Designing a nanobody against an SMI1/KNR4 family protein

The target is an SMI1/KNR4 family protein from Pseudomonadota, or possibly one domain of it: MHATDDECLAWWLACARAYAGLWEGHASQAGLAPSSRAELDALEQRLGCPLPPLLRAYHARIGALNLCENLCSVTQADLASIEPLRAAYPGIADILEDAQDADEQWQLVDQLVAFGDYLGNGNVWCFHRETGEVWYFDHDSAPMLTRMFSDVGGYLDALMYKCLLEVHEQEDDEDTLRRHLGDAIVDKWMY

The starting nanobody, numbered sequentially along its chain, is: QVQLVESGGGLVQPGGSLRLSCAASGFDLDFFIFNWYRQVPGQGLEWVTSILVINATAYADSVKGRFTVSRDNPKSTVSLQMNSLKPEDTGVYYCMARHLFLRGDTHWGQGTQVTVSS

All structures and binding outcomes here come from computer prediction, not from measurement.

Round 1 makes L52G and A56I in CDR2 and L102R in CDR3, and predicted binding is stronger. Gly52 gives up leucine's contact with target Leu164, but Ile56 keeps hold of that residue and also reaches target Ala14. Arg102 only grazes target His180, and binder Asp28 loses its salt bridge to target Arg179. Better hydrophobic coverage from position 56 may help, though no substitution is tested alone. All three enter the parent sequence, the best design so far.

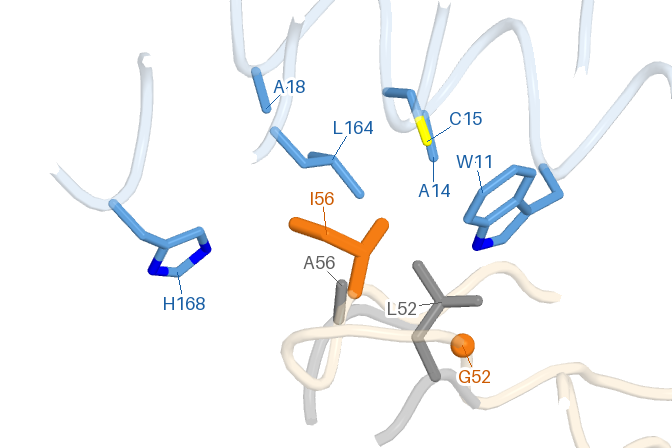
A56I and L52G near target Trp11, Ala14 and Leu164, with old side chains gray, new ones orange and target residues blue. Only one of the repeated predictions is pictured each time, with dashes for its possible hydrogen bonds; some don't hold up in repeat predictions, and the text doesn't count them.

Round 2 combines I54R, I56L, L100I and R102L, and scores far below the parent sequence. No reliable binding mode emerges. Binder Ile54 had rested on target Leu164, Leu165 and His168, a largely nonpolar patch that may suit arginine poorly, but the other substitutions could contribute too.

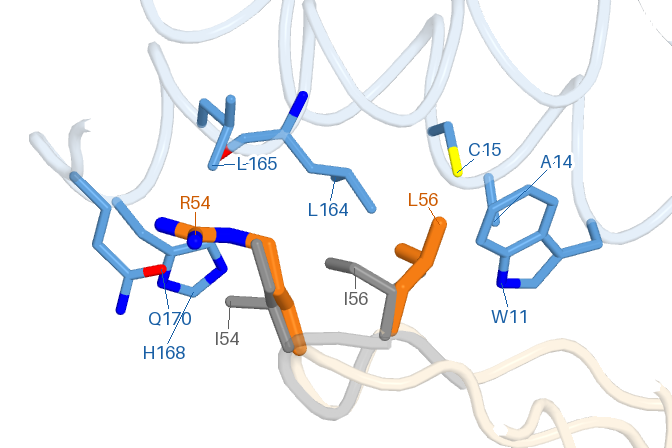
I56L and I54R beside target Trp11, Ala14, Leu164, Leu165 and His168.

Round 3 tries F31L, N35F, R98A and F101Q. Predicted binding is much weaker, and the nanobody cannot be placed with confidence. In the parent sequence, Arg98 forms salt bridges with target Glu7 and Asp157, while Phe101 lies against target Ala158, Tyr161, His180 and Leu181. Removing a charge and a hydrophobic ring together leaves the cause open.

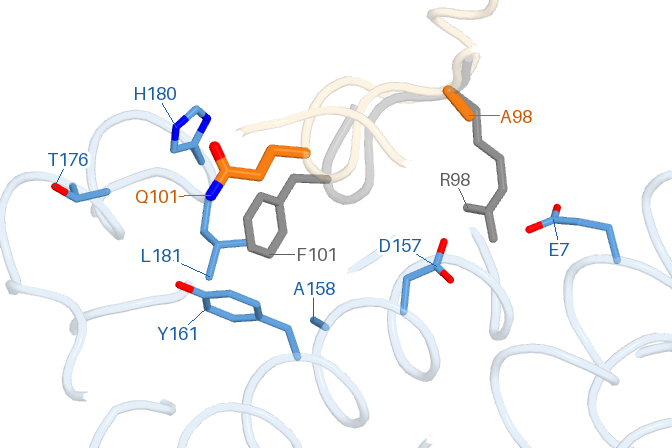
F101Q and R98A with target Glu7, Asp157, Tyr161 and Leu181.

Round 4 makes R98N alone, which scores far below the parent sequence. Again there is no dependable model of the complex. Asparagine is short and neutral, so it probably cannot replace an arginine that spans the acidic target residues Glu7 and Asp157.

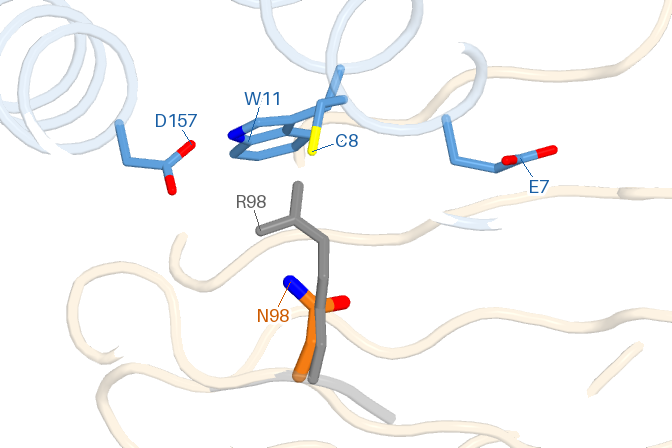
R98N near target Glu7, Trp11 and Asp157.

In round 5, I54D leaves predicted binding about the same. Asp54 still touches target Leu164 and His168, loses Leu165, and adds a hydrogen bond to His168. That bond may offset the lost nonpolar contact, so this CDR2 position need not be hydrophobic. The parent sequence keeps Ile54.

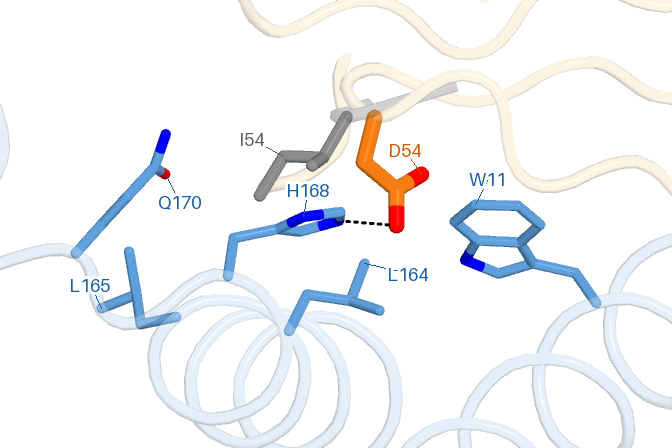
I54D beside target Leu164, Leu165 and His168.

Round 6 brings together F31T, N35V, I56A and L100Y, and predicted binding is far weaker. No convincing complex forms. Alanine shortens the side chain that covered target Ala14 and Leu164, and tyrosine adds bulk where binder Leu100 met target Trp11, Asp157 and Tyr161. Either could hurt, as could the CDR1 changes.

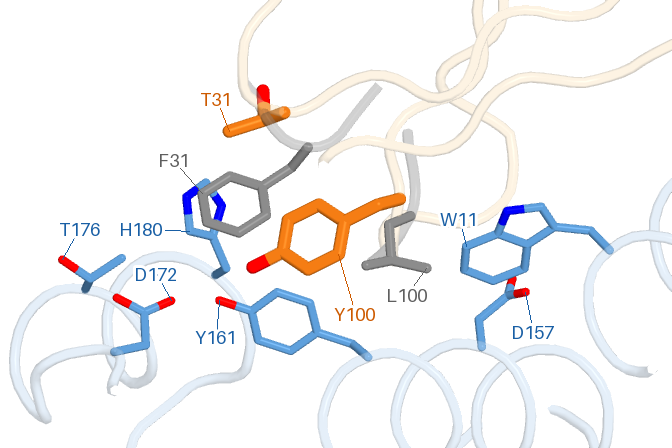
L100Y and F31T with target Trp11, Asp157, Tyr161 and His180.

Round 7 tests L100V, and the variant scores far above the parent sequence. Leu100 pressed against target Trp11, Asp157 and Tyr161, whereas Val100 only brushes the last two. Meanwhile, binder Ile54 trades target Leu164 for Val167. The contacts do not explain so large a gain, although a side chain that branches close to the backbone may fit this part of CDR3 better. Val100 is carried forward.

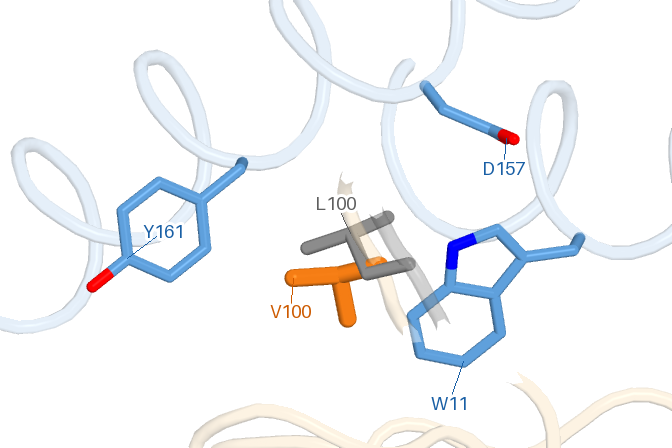
L100V among target Trp11, Asp157 and Tyr161.

Round 8 introduces F31D, I54V, R98Y and R103F. Predicted binding is much weaker, with no trustworthy placement on the target. Binder Arg103 had formed salt bridges with target Asp151 and Asp157 and a hydrogen bond to the backbone of target Gly153. Aromatic rings at 98 and 103 cannot supply the charge these acidic surroundings seem to favor, though individual effects are not separated.

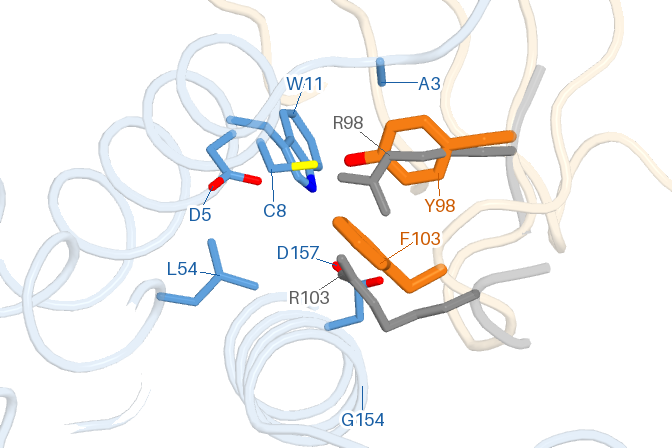
R103F and R98Y near target Asp5, Trp11, Gly154 and Asp157.

Round 9 makes I56H, which falls far below the parent sequence in score. The modelled position of the nanobody becomes uncertain. Ile56 sat against target Trp11, Ala14 and Leu164, and the polar nitrogens of histidine probably find no good partners on that hydrophobic surface.

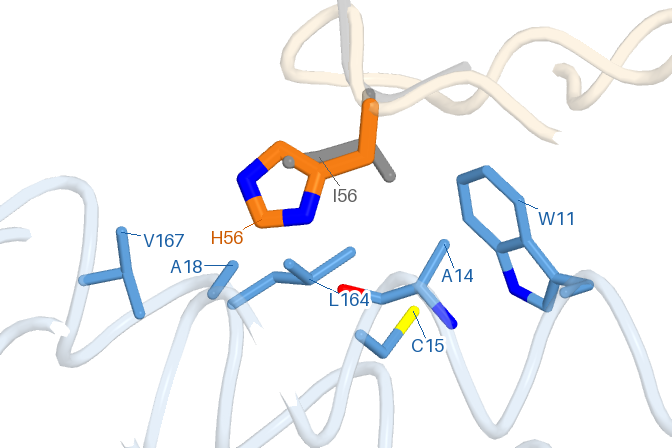
I56H facing target Trp11, Ala14 and Leu164.

Round 10 combines F31V, I54F, I56F and V100I, giving stronger predicted binding. Phe56 keeps target Trp11, Ala14 and Leu164 and extends to Cys15 and Ala18, where small helical side chains plausibly leave room for a ring. Phe54 covers target Leu164, Leu165, His168 and Gln170. Ile100, branched near the backbone like valine, sits more firmly on target Asp157 and Tyr161, while Val31 retains target His180 but lets go of Tyr161 and Thr176.

The broader CDR2 packing is an appealing explanation, but the credit belongs to the set, and all four join the parent sequence. L100I also appeared in round 2, a reminder that a group's result says little about each member.

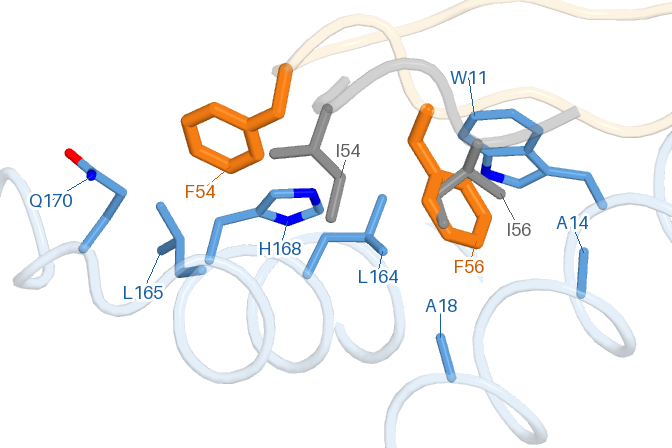
I56F and I54F against target Trp11, Ala14, Ala18, Leu164, Leu165 and His168.

In round 11, F54R scores far below the parent sequence. The ring's contacts with target Leu164, Leu165, His168 and Gln170 give way to no well-defined interface. Since aspartate was tolerated here earlier, the likely difficulty is arginine's length or positive charge rather than polarity as such.

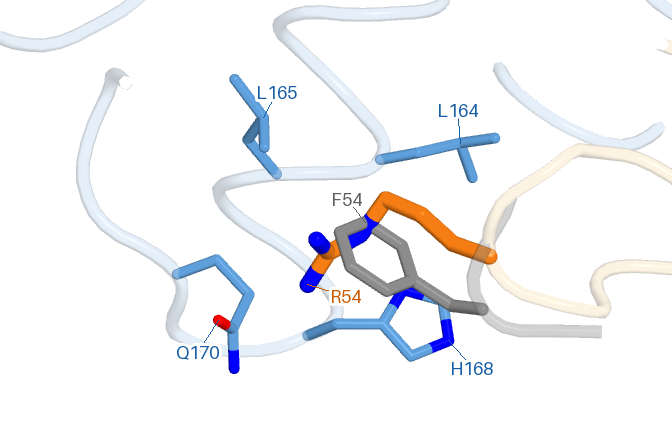
F54R near target Leu164, Leu165, His168 and Gln170.

Round 12 makes G52W, F56L, F101A and R103K, and predicted binding is far weaker. Trp52 gains a hydrogen bond to target Glu7 and packs against target Ala10, Trp11 and Ala14. However, Leu56 no longer reaches target Cys15 or Ala18, and Ala101 keeps only a faint touch on target His180 and Leu181. Lys103, although still positive, holds neither of arginine's salt bridges. These losses may outweigh the new contacts, or the tryptophan may itself be too bulky.

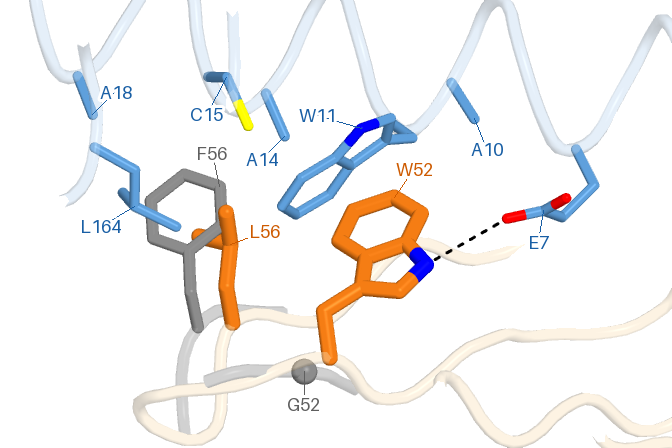
F56L and G52W with target Glu7, Trp11, Ala14, Ala18 and Leu164.

Round 13 tries G52P, which scores below the parent sequence. Pro52 packs against target Trp11, which glycine only skimmed, but binder Phe56 loses its own contact with that tryptophan and binder Arg98 packs less against target Glu7. Proline's rigid ring may shift CDR2, so that one contact comes at the cost of others.

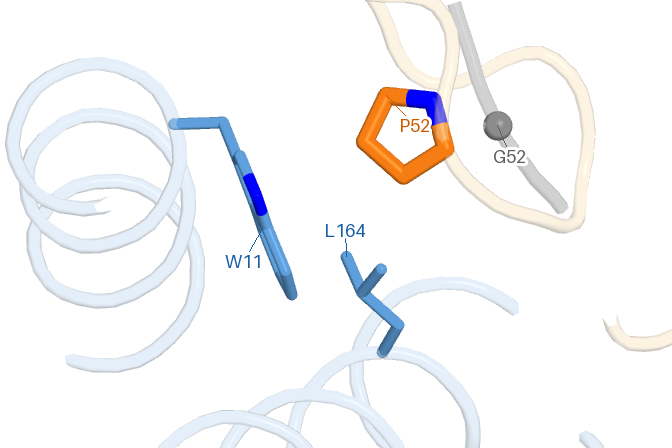
G52P beside target Trp11 and Leu164.

With R98V in round 14, predicted binding is much weaker. Val98 makes only glancing contact with target His2 and Glu7, and the salt bridges to target Glu7 and Asp157 disappear. Binder Arg103 also loses its bridge to target Asp151. Together with R98N, this suggests that position 98 needs a long, positive side chain.

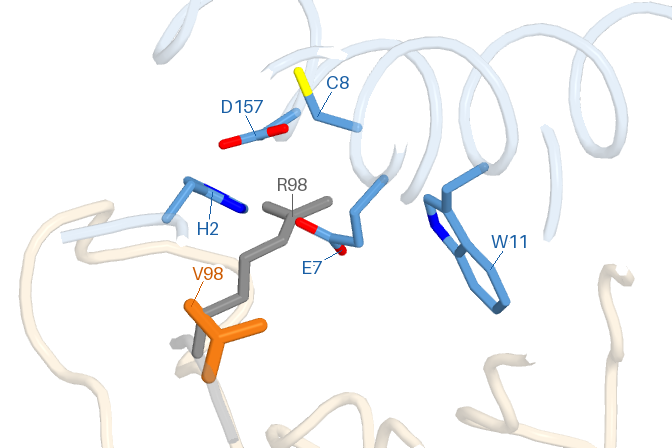
R98V near target His2, Glu7 and Asp157.

Round 15 combines I33V, F54R and F56K, and scores far below the parent sequence. The nanobody docks differently. Val33 moves from target Trp11 to Leu119, Arg54 forms salt bridges with target Glu166 and Glu171, and Lys56 pairs with target Asp172. The new charges find acidic partners, but these apparently do not make up for the hydrophobic packing left behind.

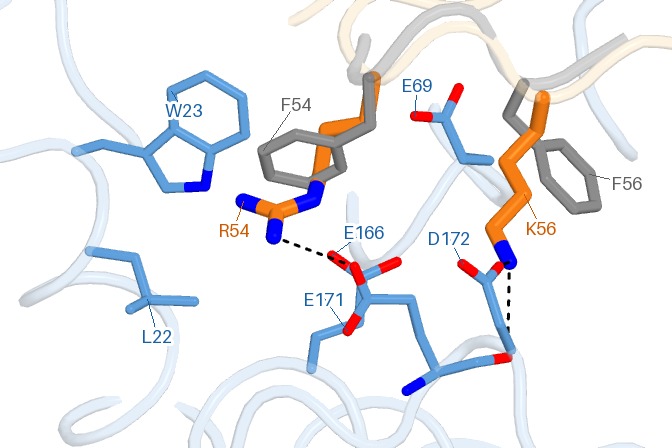
F56K and F54R with target Trp23, Glu166, Glu171 and Asp172.

The best design overall is that of round 10. It carries F31V, L52G, I54F, A56F, L100I and L102R, scores far above the starting nanobody, and has a confidently predicted interface.

Its sequence is: QVQLVESGGGLVQPGGSLRLSCAASGFDLDVFIFNWYRQVPGQGLEWVTSIGVFNFTAYADSVKGRFTVSRDNPKSTVSLQMNSLKPEDTGVYYCMARHIFRRGDTHWGQGTQVTVSS

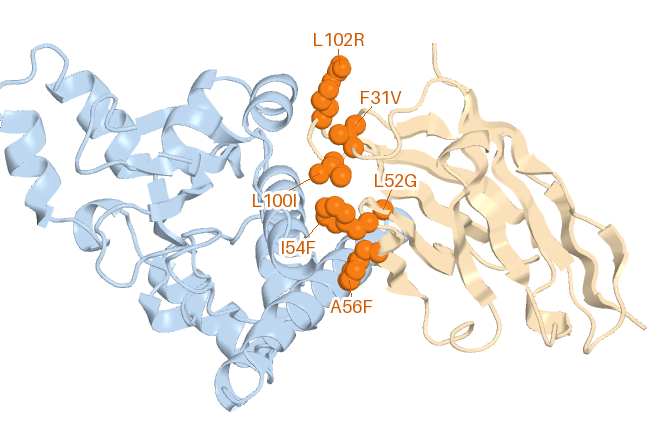
The whole final complex, with the target pale blue, the binder pale orange and side chains that differ from the start as orange spheres.

Against this target, the predictions favor hydrophobic packing on the helices alongside positive charge at the acidic residues. Binder Arg98, bridging target Glu7 and Asp157, has the clearest support. Arg103 pairs with target Asp151 and Asp157, and Phe101 covers the target surface from Ala158 and Tyr161 to Leu181, though neither was changed alone. Position 56 suits a nonpolar side chain, phenylalanine in the best design, across target Trp11, Ala14 and Leu164. Position 54 takes phenylalanine near target Leu165 and His168 but also tolerates aspartate. Position 100 does well with valine or isoleucine, and position 52 with glycine. Beneath the loops, framework residues Tyr37 and Trp47 rest on the target helix bearing Glu7.

The predictions argue against a short neutral residue at binder position 98, arginine at 54, histidine at 56 and proline at 52. They also caution against added contacts that displace existing ones.